The target is glutamyl-tRNA amidotransferase from Myxococcota.

Target sequence: MALIETIMKDLKEAMKAKDLVARDTLRMLKAAMTEAEMAKESKLSEDEEMQVLTRAVKTRKESAQQYDEGGRPELAEKERAEVAVIQRYLPKPMSEDEVRAAMKGLAEELGLESKKQMGQLISATMERYRGQVEGRTASRLAGEILS

Starting nanobody, numbered sequentially: EVQLLESGGGEVQPGGSLRLSCAASGFTVRKAFMSWYRQAPGKQREWVSTILPNGDTYYAESVKGRFTISRDNAKNTLYLQMSSLRAEDTAVYYCAAYVGLGDDDDFYTGYATLYWGQGTLVTVKP

Predicted starting complex, target first:
């Protein structure tokens, strides 16, 4: 099921459940996805969908920080609650063991053995597992895997 | 809104030089994992070079010693200085940014997502 169809299904569920935070957040996501499709004049790719989701998270985290700095913690909490809703549609994080196994596989697939190729290994890892791997973890493991 | 805009491509003689630029907006280049890729006609996109947030740089063996990746943090711009260009360097060159989803876009302190530029064509004449 395409992401926008899943969002529309969940929006209907939120409306039935009178979950106002989810309802308002999902309406915003649907609108953002629709606007991006109109500007492109076609369906979004998975990467483009991810970009809409991550941009929505970033904007709300920035607003939450501003509210905390301005002494408005109740508004910051609202922004964080919306972030939690959006995060439901982002990929699940990988454990360190899963990341290590995946990166060893990528190094073998690409023929990478030397620390001089560390940038290449990290790039391949983040490209394939974007949204699931922390940059610090990928960087450290690349240094451990390559000699 | 994250945007990456490459420029500086063009036609050049063998042995010549070009400097590619990637102007970034919507995030801080210094905090991101920035890379250059290229795609020659009929071939898969290949990794060229990377600069880490800490400034460490990495190069594909085919370009090592000829290309230099750098950035200007004040202008929020990534560069690729290309010299001793060869016909095999003919490709569309893409800027890529792995930008953190965390509070400050820091690649190291959270999950990251990938943004691509539109590409700039480099043609090395026969």
């Amino acid at each position: 099921m395409a992401l926008i169809e899943t969002i529309m299904k969940d929006l209907k569920e939120a409306m039935k459940a009178k979950d106002l935070v989810a309802r308002d957040t999902l309406r915003m996501l649907k609108a953002a996805m629709t606007e991006a499709e109109m500007a492109k004049e076609s369906k979004l790719s998975e990467d483009e969908e991810m970009q809409v989701l991550t941009r929505a998270v970033k904007t709300r985290k920035e607003s939450a920080q501003q509210y905390d700095e301005g002494g408005r913690p109740e508004l910051a909490e609202k922004e964080r609650a919306e972030v939690a809703v959006i995060q439901r549609y982002l990929p699940k994080p990988m454990s360190e063991d899963e990341v290590r196994a995946a990166m060893k596989g990528l190094a073998e697939e690409l023929g990478l053995e030397s620390k001089k190729q560390m940038g290449q290994l990290i790039s391949a890892t983040m490209e394939r597992y974007r949204g699931q791997v922390e940059g610090r973890t990928a960087s450290r493991l690349a240094g451990e895997i390559l000699s | 809104e994250v945007q990456l805009l490459e420029s500086g491509g063009g036609e050049v003689q063998p042995g010549g030089s070009l400097r590619l630029s990637c102007a970034a907006s919507g995030f801080t280049v210094r905090k991101a994992f920035m890379s250059w890729y290229r795609q020659a006609p009929g071939k898969q996109r290949e990794w060229v070079s990377t600069i880490l947030p800490n400034g460490d740089t990495y190069y594909a063996e085919s370009v090592k010693g000829r290309f230099t990746i750098s950035r200007d943090n004040a202008k929020n711009t990534l560069y690729l200085q290309m010299s001793s260009l060869r016909a095999e360097d003919t490709a569309v060159y893409y800027c890529a940014a792995y930008v953190g989803l965390g509070d400050d876009d820091d690649f190291y302190t959270g999950y990251a997502t990938l943004y691509w530029g539109q590409g700039t064509l480099v043609t090395v004449k026969p």

Every structure and binding outcome described here was computed, not measured.

## Variant 1: positions 110 and 115

Swapping the binder's glycine 110 to tyrosine and tyrosine 115 to leucine made predicted binding far weaker. In CDR3, Gly110 had made a backbone hydrogen bond with target Gly135, and Tyr115 had rested against target Gln51. No reliable pose emerged, perhaps because that close backbone approach left little room for a ring.

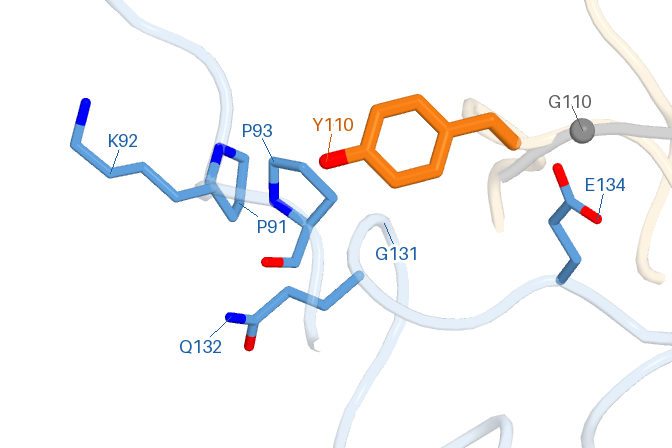
Glycine 110 to tyrosine, old in gray and new in orange, with target Pro93, Gln132 and Glu134 in blue. Each close-up shows one of several predicted models, with close polar atoms joined by dashes; some don't hold up in repeat predictions, and the text doesn't count them.

## Variant 2: positions 105 and 110

With aspartate 105 to tryptophan and glycine 110 to arginine, the nanobody was predicted to bind far worse. Binder Asp105, although near the like-charged target Glu62, had formed a salt bridge with target Lys58, which tryptophan cannot do. The variant could not be placed confidently, and either swap might have been responsible.

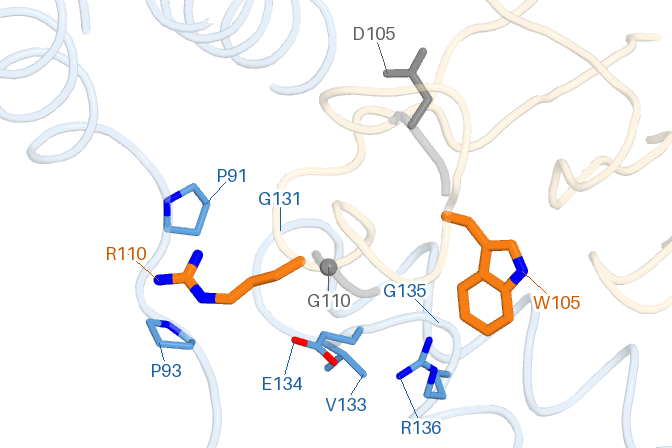
Glycine 110 to arginine and aspartate 105 to tryptophan, with target Glu134, Gly135 and Arg136.

## Variant 3: positions 98 and 113

Tyrosine 98 to glycine with threonine 113 to isoleucine had a strongly negative predicted effect. Binder Tyr98 had lain against target Met126 and hydrogen-bonded to the Ser123 backbone, while binder Thr113 touched target Thr54. No dependable pose remained, plausibly because glycine left that helix uncovered and loosened the base of CDR3.

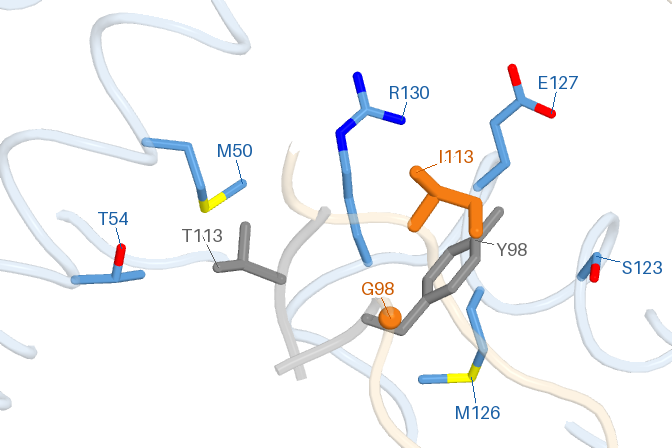
Tyrosine 98 to glycine and threonine 113 to isoleucine, overlaid on the earlier pose, with target Thr54, Ser123 and Met126.

## Variant 4: positions 27 and 33

Predicted binding was much weaker after the CDR1 swaps phenylalanine 27 to asparagine and phenylalanine 33 to tryptophan. Phe27 had only grazed target Lys58, whereas Phe33 had sat against target Ile122 and Ser123. Tryptophan may have been too bulky there, but no trustworthy pose was available to check.

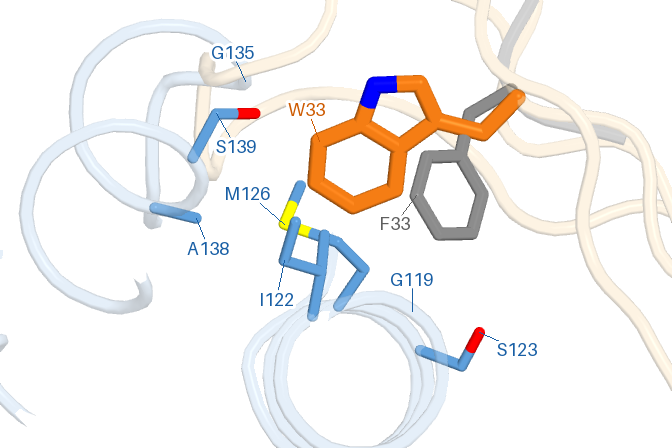
Phenylalanine 33 to tryptophan, overlaid on the earlier pose, with target Ile122 and Ser123.

## Variant 5: positions 112 and 113

The variant carrying alanine 112 to proline and threonine 113 to isoleucine was predicted to bind better, and replaced the starting sequence as the working design. Pro112 kept the backbone hydrogen bond to target Gly131 and added packing against Met126, Glu134 and Gly135. Ile113 reached beyond target Thr54 to Met50 and Gln51, and framework Tyr37 met target Glu127. A stiffer loop and more nonpolar surface probably helped, though neither swap was tested alone.

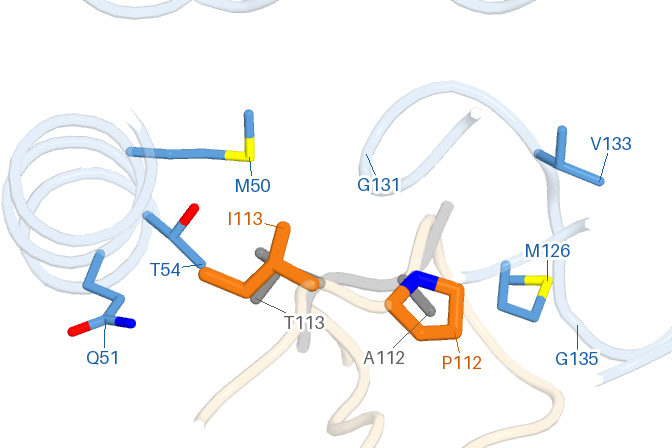
Alanine 112 to proline and threonine 113 to isoleucine, with target Met50, Thr54, Met126 and Gly131.

## Variant 6: positions 98 and 107

Tyrosine 98 to lysine plus phenylalanine 107 to tyrosine was expected to give a far weaker binder. Both original rings had leaned on target Met126, with Tyr98 also meeting target Glu127 and Phe107 target Gly135. The pose became uncertain, perhaps because a charge or hydroxyl was costly to bury beside methionine.

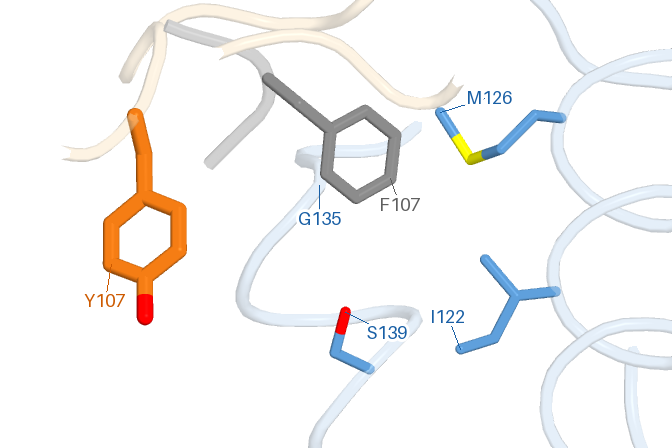
Phenylalanine 107 to tyrosine, overlaid on the earlier pose, with target Ile122, Met126 and Gly135.

## Variant 7: positions 98 and 115

Tyrosine 98 to methionine and tyrosine 115 to tryptophan left predicted binding about the same and were not kept. Met98 still covered target Met126, trading Glu127 for Ser123, and Trp115 touched target Arg55 as well as Gln51. Contacts lost elsewhere, with target Glu127, Arg130 and Glu134, may have offset any gain.

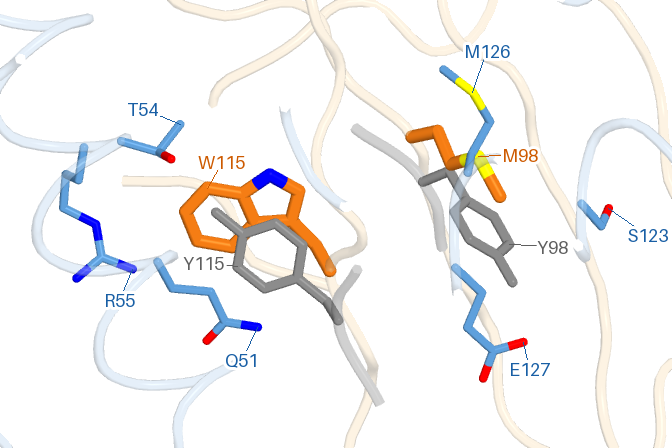
Tyrosine 98 to methionine and tyrosine 115 to tryptophan, with target Gln51, Arg55 and Met126.

## Variant 8: positions 98 and 112

The predicted effect of tyrosine 98 to alanine with proline 112 to leucine was negative. Leu112 retained proline's contacts and added a backbone hydrogen bond to target Val133, while Ala98 kept target Met126 but lost Glu127. Binder Tyr37 also left target Glu127, and binder Ile113 and Leu114 lost interactions with target Gln51, apparently outweighing the gains.

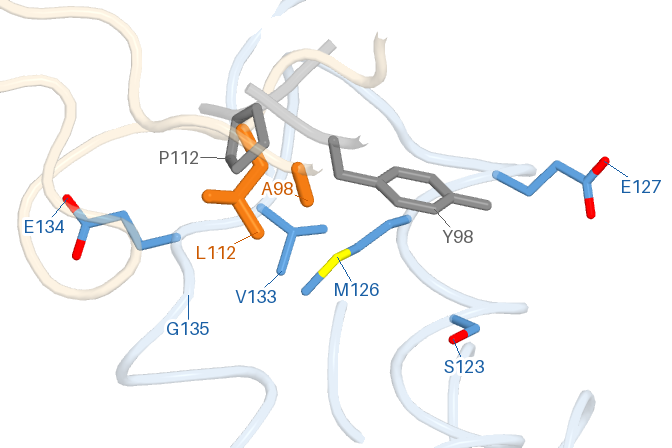
Proline 112 to leucine and tyrosine 98 to alanine, with target Met126, Glu127 and Val133.

## Variant 9: positions 33 and 107

After phenylalanine 33 to valine and phenylalanine 107 to asparagine, predicted binding was weaker. Between them, the rings had covered target Ile122, Ser123, Met126 and Gly135. Neither replacement held a lasting contact, suggesting they were too short or too polar for this largely nonpolar patch.

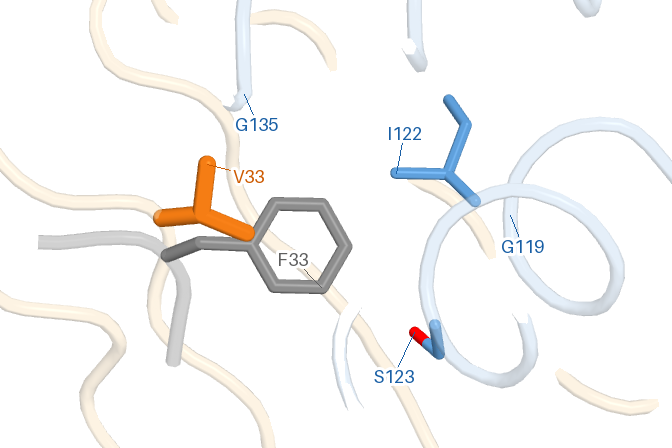
Phenylalanine 33 to valine, with target Ile122 and Ser123.

## Variant 10: positions 100 and 102

Glycine 100 to serine with glycine 102 to aspartate was expected to make a stronger binder, and both swaps entered the working design. Neither CDR3 position touched the target consistently before or after, so the contacts did not explain the gain. Replacing glycines may have restrained the loop.

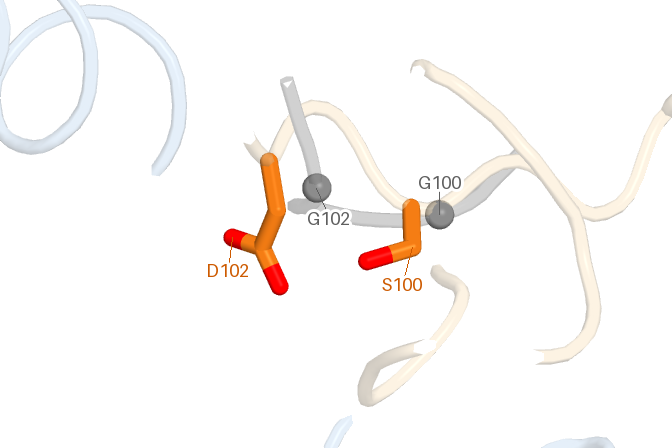
Glycine 100 to serine and glycine 102 to aspartate, with no target residue near enough to draw.

## Variant 11: positions 112 and 114

With proline 112 to glycine and leucine 114 to tyrosine, the design was predicted to bind worse. Gly112 preserved the hydrogen bond to target Gly131 but gave up packing against Met126 and Glu134. Tyr114 exchanged leucine's contacts with target Gln51 and Arg130 for Met126, Glu127 and a hydrogen bond to Ser123, seemingly too little compensation.

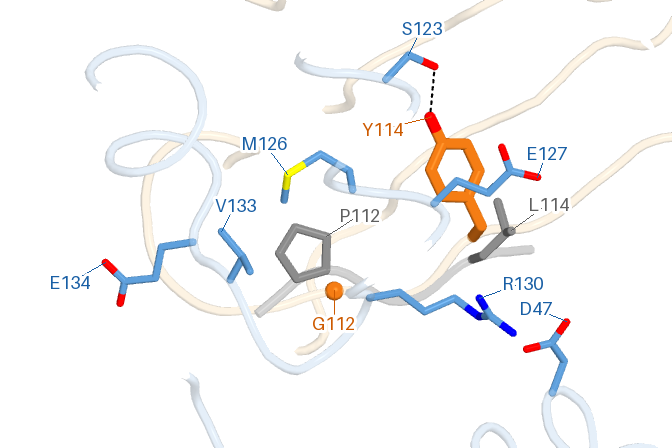
Leucine 114 to tyrosine and proline 112 to glycine, with target Ser123, Met126 and Arg130.

## Variant 12: positions 107 and 113

Phenylalanine 107 to isoleucine and isoleucine 113 to tyrosine greatly weakened predicted binding. Phe107 had covered target Met126 and Gly135, and Ile113 had fitted against target Met50, Gln51 and Thr54. No convincing pose survived, suggesting that shape mattered as well as hydrophobicity at one or both sites.

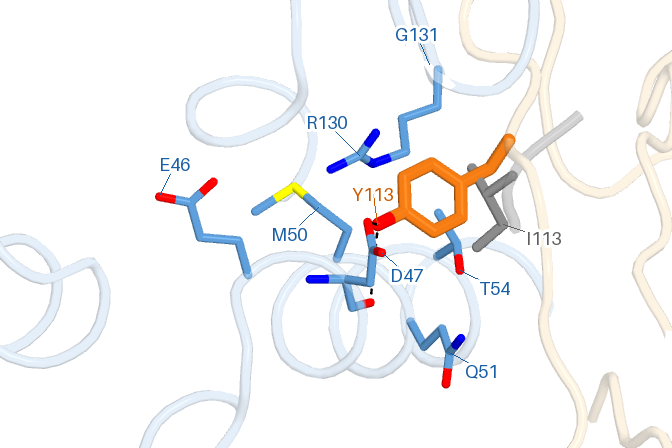
Isoleucine 113 to tyrosine, with target Met50, Gln51 and Thr54.

## Variant 13: positions 111 and 114

A much weaker binder was expected from tyrosine 111 to leucine with leucine 114 to asparagine. Tyr111 had spanned target Pro93 and the loop from Gly131 to Glu134, where leucine reached only Gly131 and Val133. Asn114 lost the backbone hydrogen bond to target Gln51 and merely brushed Arg130. Reduced packing at both positions probably contributed.

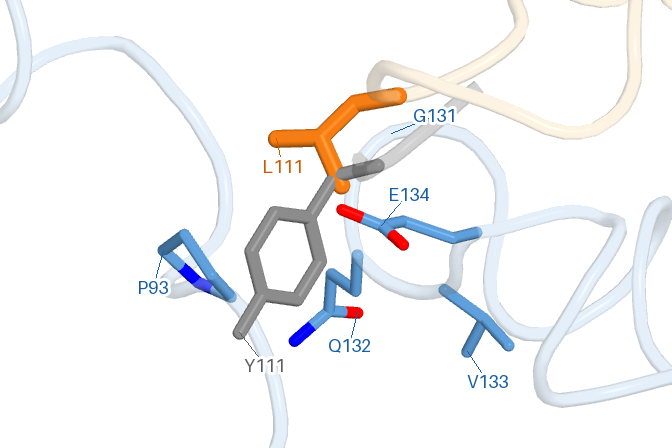
Tyrosine 111 to leucine, with target Pro93 and Gly131 through Glu134.

## Variant 14: positions 33 and 98

Phenylalanine 33 to threonine together with tyrosine 98 to leucine had a large negative predicted effect. Leu98 still met target Met126, but Thr33 lost target Ile122 and scarcely reached Ser123. The binder shifted, breaking its Pro112 hydrogen bond to target Gly131 and its Ile113 contact with target Met50, so the disturbance appeared to spread.

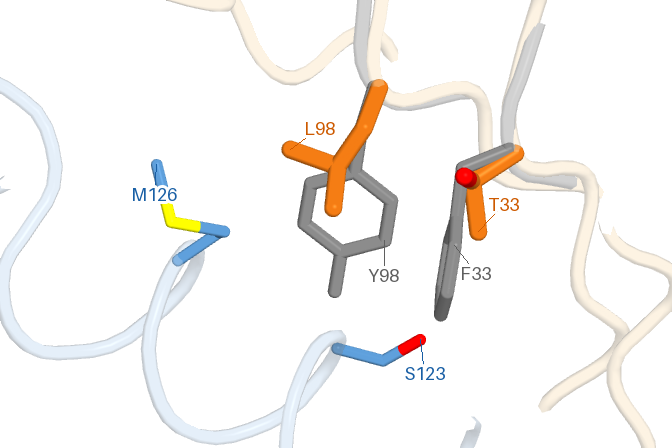
Tyrosine 98 to leucine and phenylalanine 33 to threonine, the old binder overlaid on the new pose, with target Ser123 and Met126.

## Variant 15: positions 30 and 33

Predicted binding was stronger with arginine 30 to serine and phenylalanine 33 to leucine, and this became the working design. Binder position 30 made no persistent contact either way, and Leu33 only skimmed target Ile122 and Ser123. Binder Phe107, however, now reached target Ile122. Leucine may have made room for it, although removing the arginine could also have mattered.

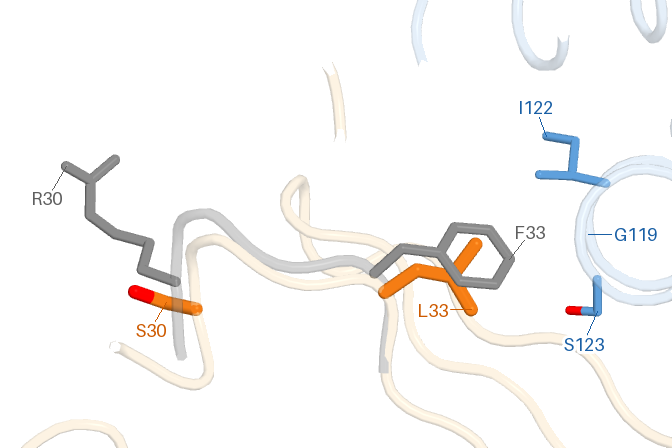
Phenylalanine 33 to leucine and arginine 30 to serine, with target Gly119, Ile122 and Ser123.

## Variant 16: positions 101 and 110

Leucine 101 to valine and glycine 110 to proline yielded a variant predicted to bind far worse. Val101 lost the backbone hydrogen bond to target Lys58. Pro110 pressed against target Glu134, which glycine had only grazed, but binder Tyr108 lost its backbone pairing with target Arg136. Proline's restricted backbone may have distorted this stretch.

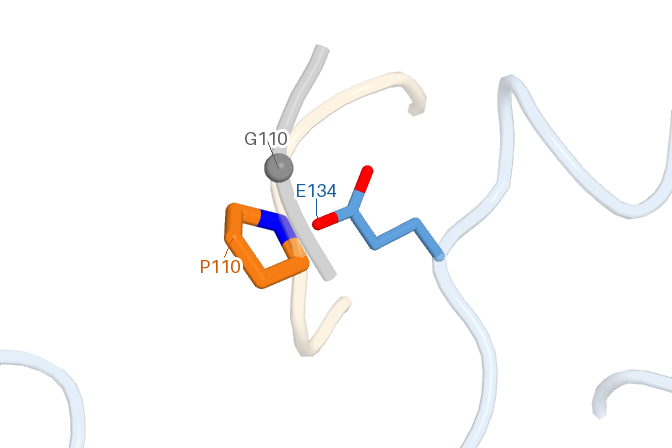
Glycine 110 to proline, with target Glu134.

## Variant 17: positions 98 and 113

Swapping tyrosine 98 to alanine and isoleucine 113 to threonine weakened predicted binding. Ala98 kept target Met126 without Glu127, and Thr113 kept target Met50 without Gln51 or Thr54. Salt bridges from binder Asp102 to target Lys61 and binder Asp105 to target Lys58 also disappeared, suggesting that the larger side chains helped seat CDR3.

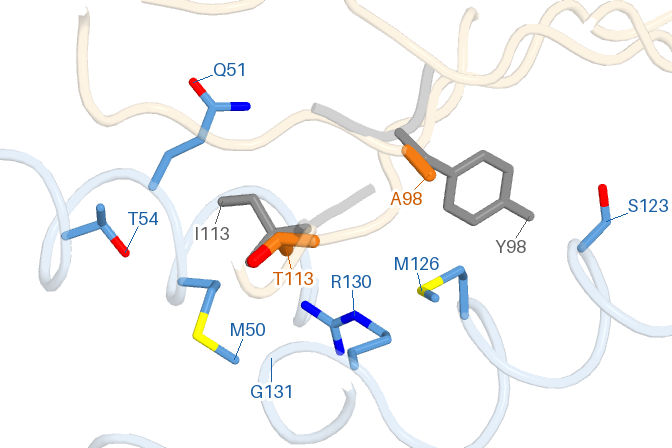
Isoleucine 113 to threonine and tyrosine 98 to alanine, with target Met50, Gln51, Thr54 and Met126.

## The final design

Variant 15 was the best overall and was predicted to bind far better than the start. It carried Ser30, Leu33, Ser100, Asp102, Pro112 and Ile113, and its interface was modelled with confidence.

Final sequence: EVQLLESGGGEVQPGGSLRLSCAASGFTVSKALMSWYRQAPGKQREWVSTILPNGDTYYAESVKGRFTISRDNAKNTLYLQMSSLRAEDTAVYYCAAYVSLDDDDDFYTGYPILYWGQGTLVTVKP

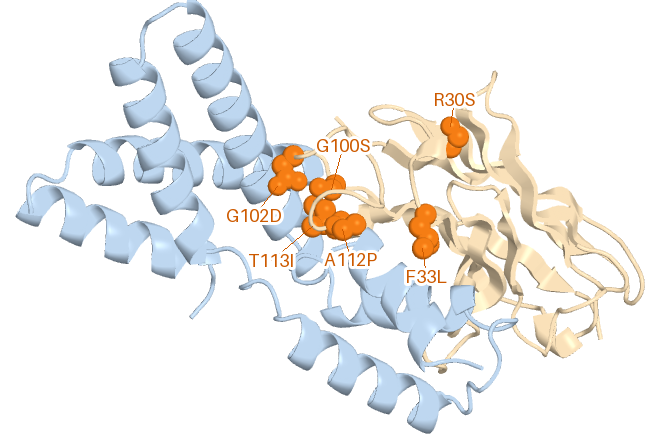
The final complex, target in pale blue and binder in pale orange, with side chains that differ from the start as orange spheres.

The predictions favored an interface carried by CDR3, with framework Tyr37, Trp47 and CDR2 Thr50 and Tyr58 in support. Around target Met126 they preferred nonpolar cover from the binder: tyrosine or possibly methionine at 98, phenylalanine at 107 and proline at 112, with leucine nearby at 33. They also favored a broad ring at 111 across the target loop, isoleucine at 113 and leucine at 114 near target Gln51, and aspartates at 102 and 105 facing target lysines.

They argued against replacing binder Gly110, cutting 98 down to glycine or alanine, and putting polar groups at 107 or tryptophan, valine or threonine at 33. Since every variant paired two swaps, each single-position preference remains an inference.